Editing a nanobody against a glyoxalase

The target is a glyoxalase from Actinomycetota, or possibly one domain of it: MPQITQLGRVMVPVRDQDEAIAFYTEKLGFSLAADVPFGEGERWVEVAPPGGGAAFALVPPRGDYQPGRMTGIALDSTDPRADHAELKQHGVDVDDELMGGDGTVPLMFFLRDHDANQLMLVQAQS

The starting binder is this nanobody: QVQLVESGGGLVQAGGSLRLSCAASGRTSSINRMGWFRQAPGKEREFVAVVRWLTGSTDYAHSVKGRFTISRDNAKNTVYLQMNSLKPEDTAVYYCAVLSFPRLSGAELYWGQGTQVTVSS

Backbone model:
Amino acid sequence: MPQITQLGRVMVPVRDQDEAIAFYTEKLGFSLAADVPFGEGERWVEVAPPGGGAAFALVPPRGDYQPGRMTGIALDSTDPRADHAELKQHGVDVDDELMGGDGTVPLMFFLRDHDANQLMLVQAQS
Amino acid sequence: QVQLVESGGGLVQAGGSLRLSCAASGRTSSINRMGWFRQAPGKEREFVAVVRWLTGSTDYAHSVKGRFTISRDNAKNTVYLQMNSLKPEDTAVYYCAVLSFPRLSGAELYWGQGTQVTVSS
Repeated sequence: MPQITQLGRVMVPVRDQDEAIAFYTEKLGFSLAADVPFGEGERWVEVAPPGGGAAFALVPPRGDYQPGRMTGIALDSTDPRADHAELKQHGVDVDDELMGGDGTVPLMFFLRDHDANQLMLVQAQS
Repeated sequence: QVQLVESGGGLVQAGGSLRLSCAASGRTSSINRMGWFRQAPGKEREFVAVVRWLTGSTDYAHSVKGRFTISRDNAKNTVYLQMNSLKPEDTAVYYCAVLSFPRLSGAELYWGQGTQVTVSS
């Protein structure tokens, strides 16, 4: 039996780690959880959502792992409609309209970070 | 909490070779990478070499590429730095370093005490 305990990190490819730190902390309210130099100009950078859970490791692109794709990451929110309005007001690339919330799927929308990585923001169950 | 113990430093003539060792103990199960840095007198600590634990991939500072080789022994939780064709400019204190992922927090960087390498002309 494997000794897996949790989902610890997800990798998000970014072209500039300083710009990525600024986006996730200033626009999405994440915190800087690690910024450790270890390599020839290389840094290990993590940002964490305010409620805990897996950290995002903001990694340089390599090979076929490039920014600008759907990440498959869903972020829970207690109020996606308020978040949509706030993010849009602050210049974040969000979908024009929210989806769901009609009893079939939760209220949700897609957003893109500064490198066009696509994330989903989804109504958390109460 | 990872403890690191370096060994293998010393005095060597230019053109010679040395092999450094670094043994890790303590909470070693979450190591992301191990590597070597060095610090010459009056200079900032600089990167030398790294081996990434998951992939086994390695990387080197430009100034040592082709002369230094990093390797690991998983059974002993040990990394080695084989230093060939040594130059006086390689004189420094060499530090072992580990980047690890504690389960409940971000990445942490641990350092050894350092081992002196002196290359005489």

The target's site combines strands carrying Arg9, Val36, Trp44 and Glu46 with loops carrying Gln6, Phe38, Gly39, Glu40 and Glu42. Numbering is sequential along each chain, not by an antibody scheme, and every edit is to the nanobody. All structures and binding effects here are computed by a model, not measured.

What happens with Gly35 to Lys in CDR1 and Leu99 to Val in CDR3? The model finds this candidate far less likely to bind and cannot place it reliably. Gly35 grazes target Phe38, while Leu99 rests against target Val36, Phe38 and Trp44. Added charge or a shorter hydrophobic side chain could each spoil that patch.

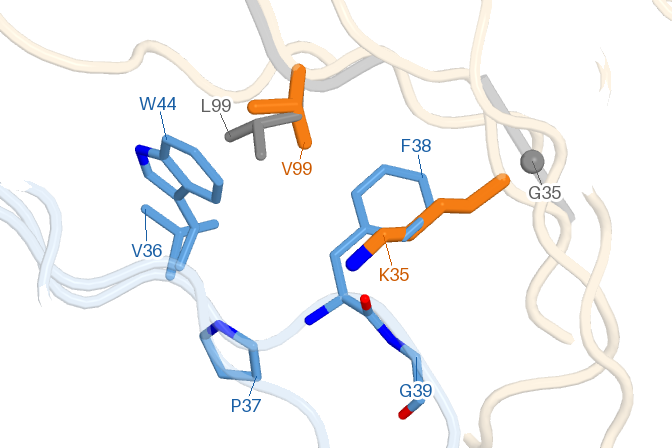
Leu99 to Val and Gly35 to Lys are overlaid on the earlier pose near target Val36, Phe38 and Trp44, with old side chains gray, new ones orange and target residues blue. In every panel, a dashed line is a polar contact in that particular model; the text goes by what most predictions agree on, which may be fewer bonds.

How about Arg33 to Gly in CDR1 with Gly106 to Ser in CDR3? Predicted binding becomes less likely, and the pose is uncertain. Arg33 lies against target Phe38, hydrogen-bonds to its backbone and forms a salt bridge with target Glu42. Glycine removes that side chain, though serine, replacing a glycine near target Arg9 and Glu46, may share the blame.

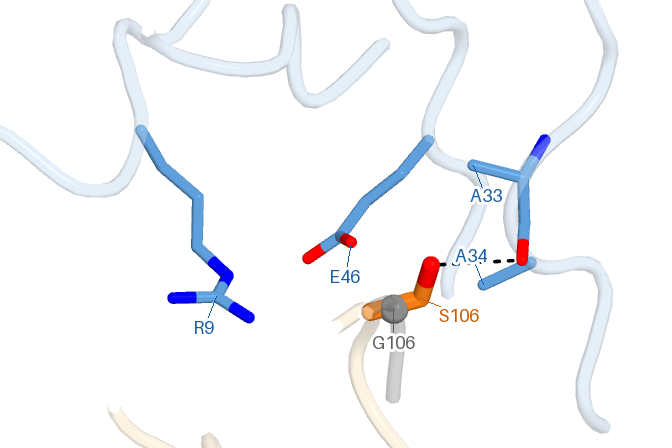
Gly106 to Ser is shown near target Arg9 and Glu46.

What do Ala97 to Leu and Val98 to Arg do in CDR3? They make binding far less likely, by the model, with no dependable pose. Ala97 sits against target Phe38 and Val98 skims it, so larger residues may crowd the ring.

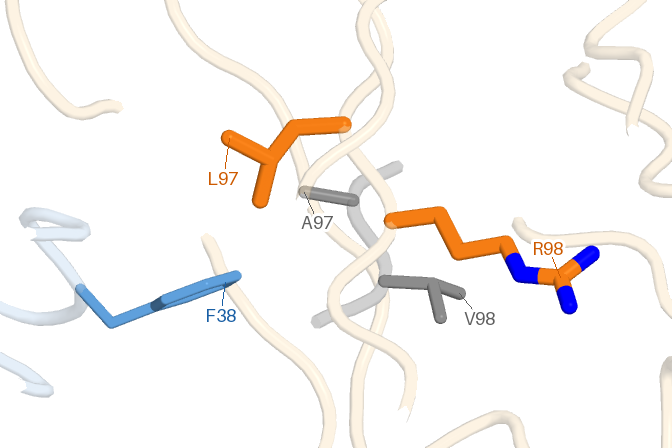
Ala97 to Leu and Val98 to Arg appear with target Phe38.

And Arg52 to Thr in CDR2 with Phe101 to Trp in CDR3? The modelled chance of binding falls sharply, and placement is unclear. Threonine cannot reproduce Arg52's salt bridge to target Glu42, and tryptophan may be too large where Phe101 meets target Arg9 and Trp44.

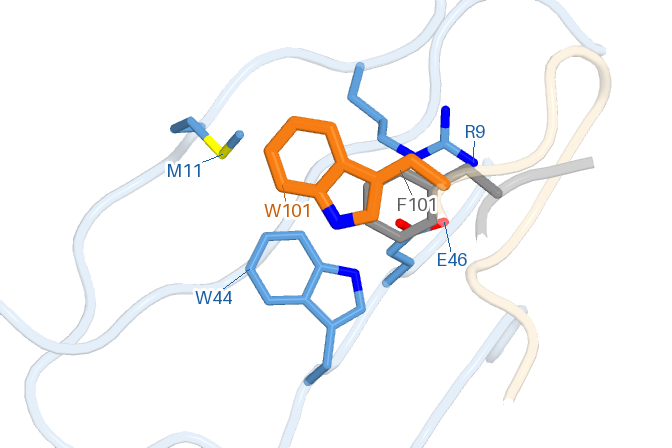
Phe101 to Trp is drawn with target Arg9 and Trp44.

What follows from Arg33 to Leu with Ser105 to Tyr in CDR3? This candidate is much less likely to bind, by the model, and lacks a reliable pose. Leucine forfeits arginine's polar bonds, while tyrosine adds bulk where serine only brushes target Arg9. Either could matter.

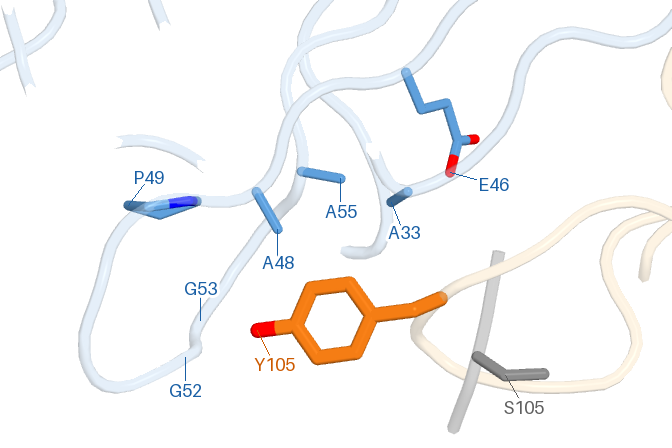
Ser105 to Tyr is shown with target Glu46, Ala48 and Ala55.

What if Arg33 to Gly comes with Phe101 to Arg? Binding is predicted to be far less likely, with the pose unresolved. Besides losing the salt bridge from position 33, the candidate may bring positive charge against target Arg9.

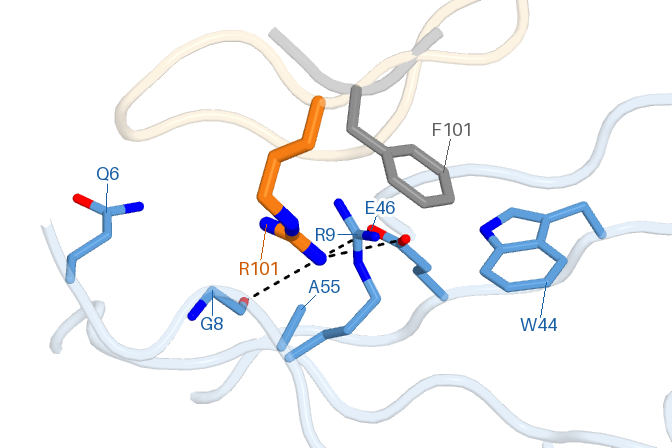
Phe101 to Arg appears with target Arg9, Trp44 and Glu46.

How does Arg52 to Glu fare with Arg103 to Gln in CDR3? The model rates it far less likely to bind and offers no trustworthy pose. Arg103 scarcely reaches target Gln6, so suspicion falls on position 52, where attraction to target Glu42 could become repulsion.

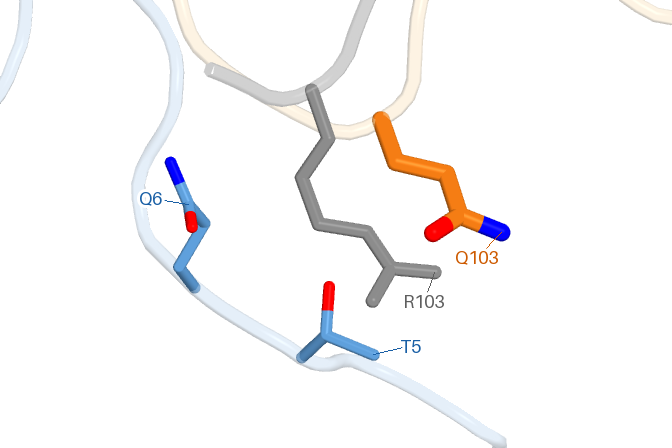
Arg103 to Gln is drawn with target Thr5 and Gln6.

What about Val50 to Tyr in CDR2 with Phe101 to His? This candidate is more likely to bind, by the model, and replaces the start as the current lead. Where valine meets only target Phe38, tyrosine also covers target Gly39 and Glu42, hydrogen-bonding to the latter. Histidine keeps phenylalanine's packing and adds hydrogen bonds to target Arg9 and Glu46. Backbone hydrogen bonds also link binder His62 to target Glu40 and binder Arg103 to target Arg9, although binder Arg33 loses its hydrogen bond and salt bridge. Neither edit can be credited alone.

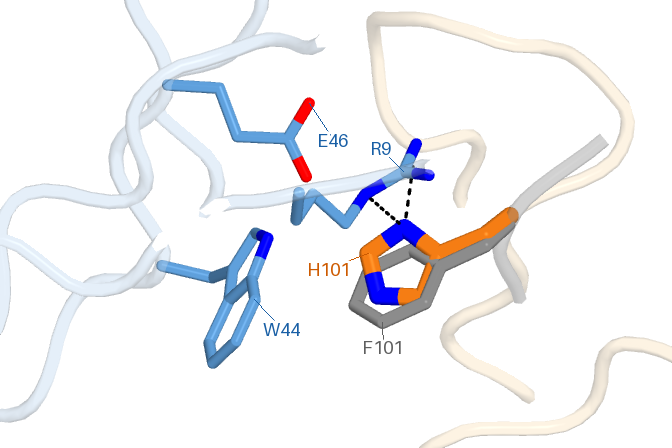
Phe101 to His is shown with target Arg9, Trp44 and Glu46.

Where do His101 to Leu and Leu104 to Pro, both in CDR3, take that design? Predicted binding becomes more likely, and both edits carry forward. Leu101 gives up histidine's hydrogen bonds but stays against target Trp44. Pro104 makes only glancing contact, whereas Leu104 meets target Gln6 and Gly53 and has a backbone bond with target Arg9. Another backbone bond to that arginine shifts from binder Arg103 to Pro102, and binder Ala107 settles on target Val36. Proline's rigidity may favor a better-fitting loop.

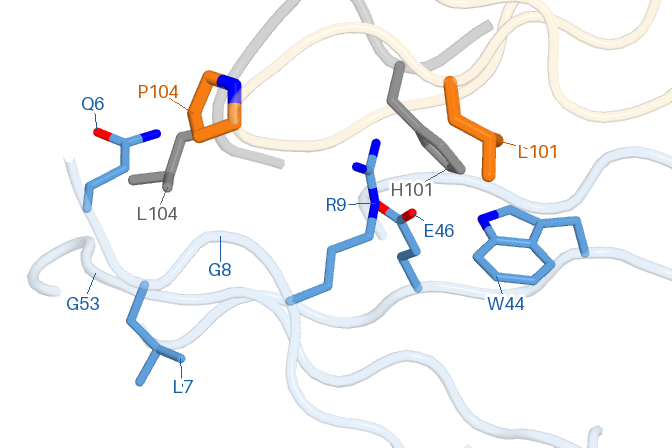
Leu104 to Pro and His101 to Leu appear with target Gln6, Arg9 and Trp44.

What comes of Val98 to Trp with Leu101 to Met? By the model, binding is far less likely, and no pose is convincing. Tryptophan may not fit where valine skims target Phe38, or flexible methionine may sit less well than leucine on target Trp44.

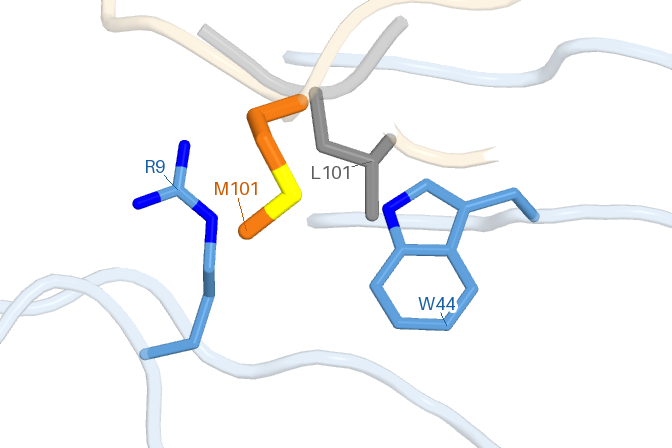
Leu101 to Met is drawn with target Arg9 and Trp44.

How do Arg33 to Lys and Arg103 to Pro compare with the current lead? The model judges the candidate more likely to bind, so it takes over. Arg33 by now only leans on target Phe38; lysine keeps that contact and restores the hydrogen bond to its backbone and the salt bridge to target Glu42. Pro103 makes no lasting contact but removes a positive charge near target Arg9, and binder Pro104 now rests on target Gln6. Both edits plausibly improve charge matching.

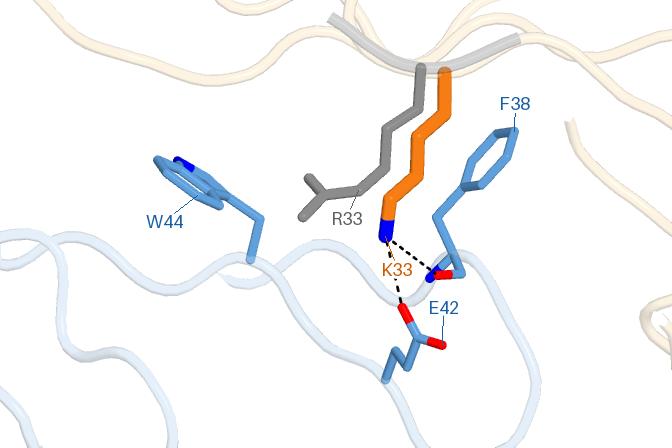
Arg33 to Lys is shown with target Phe38, Glu42 and Trp44.

What about Ser105 to Leu with Gly106 to Phe? The computed likelihood of binding drops steeply. Leu105 turns serine's faint contacts into a backbone bond with target Arg9. Phe106 exchanges glycine's backbone bonds with target Arg9 and Glu46 for packing against target Ala33, Ala48 and Ala55. Other contacts form, but binder Pro104 and Ala107 lose their packing, suggesting that the loop pays to accommodate the bulk.

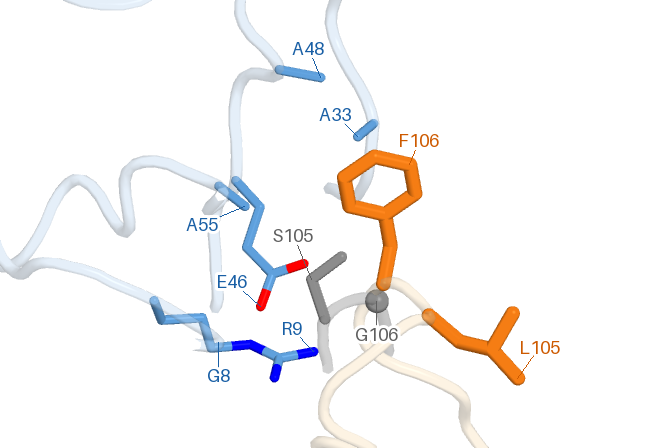
Gly106 to Phe and Ser105 to Leu appear with target Arg9, Glu46 and Ala55.

And Val98 to Glu with Ser105 to Lys? Binding is less likely, according to the model. Position 98 still just grazes target Phe38, and lysine gains packing against target Ala55, so the contacts do not explain the decline.

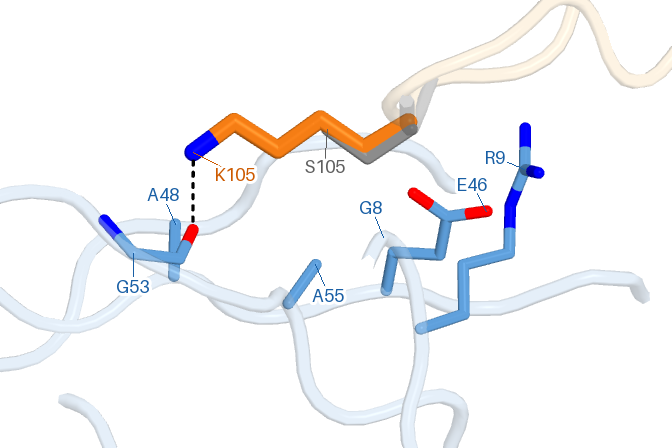
Ser105 to Lys is drawn with target Arg9, Glu46 and Ala55.

What happens with Gly35 to Pro and, in CDR3, Leu109 to Asp? The model makes this candidate far less likely to bind and cannot settle its position. Aspartate puts charge where leucine covers target Val36 and Phe38, and proline may distort the nearby backbone.

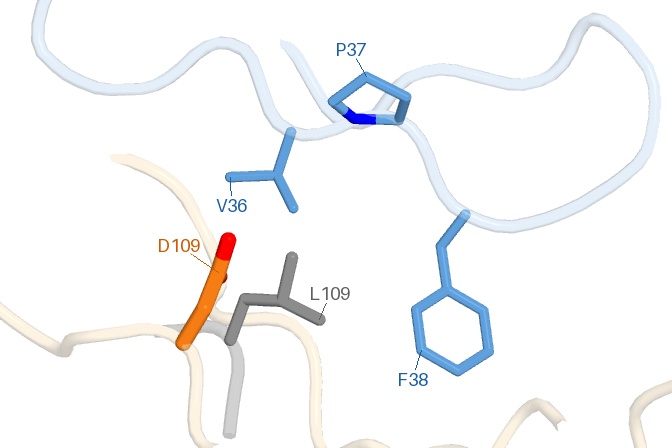
Leu109 to Asp is overlaid on the earlier pose near target Val36 and Phe38.

How do Tyr50 to Lys and Ser105 to His fare? The candidate is about as likely to bind, by the model, so the current lead stays. Lysine, like tyrosine, lies against target Phe38, but forms a salt bridge with target Glu42 and bonds to the backbone of target Phe38 and Gly39. Histidine firms up serine's light contact with target Gly8, Arg9 and Ala55. Binder His62 loses its bond to target Glu40, perhaps offsetting these gains.

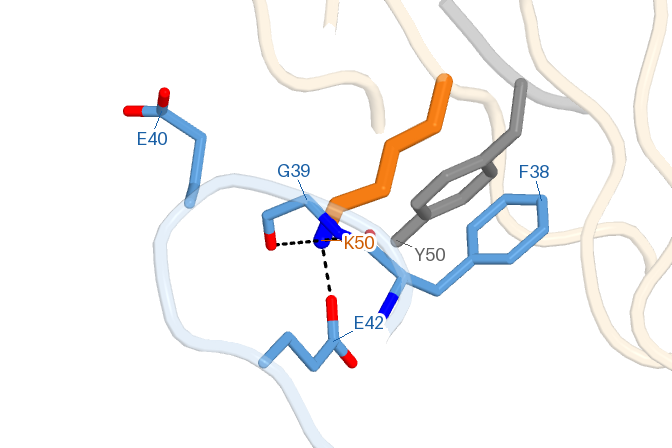
Tyr50 to Lys is shown with target Phe38, Gly39 and Glu42.

The best design carries Lys33, Tyr50, Leu101, Pro103 and Pro104, and is predicted to be far more likely to bind than the start: QVQLVESGGGLVQAGGSLRLSCAASGRTSSINKMGWFRQAPGKEREFVAYVRWLTGSTDYAHSVKGRFTISRDNAKNTVYLQMNSLKPEDTAVYYCAVLSLPPPSGAELYWGQGTQVTVSS

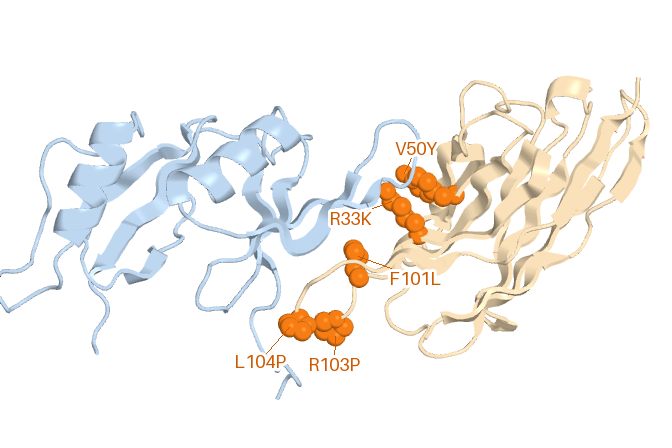
The final complex shows the target in pale blue, the binder in pale orange and the changed side chains as orange spheres.

What, then, does this target want? The predictions favor hydrophobic cover for target Phe38 and Val36, supplied by binder Phe37, Ala97, Leu99, Ala107 and Leu109, with Leu101 on target Trp44. They favor side chains that touch target Phe38 while bonding to target Glu42: lysine at binder position 33, and tyrosine or perhaps lysine at 50. Beside target Arg9 and Glu46, they favor an uncharged, proline-rich stretch of CDR3 that keeps Gly106 and makes backbone hydrogen bonds. Because edits come in pairs, the warnings are tentative: avoid added bulk or charge at binder positions 35, 97 and 98, acidic residues at 52 and 109, a large residue at 106, and loss of the positive charge at 33.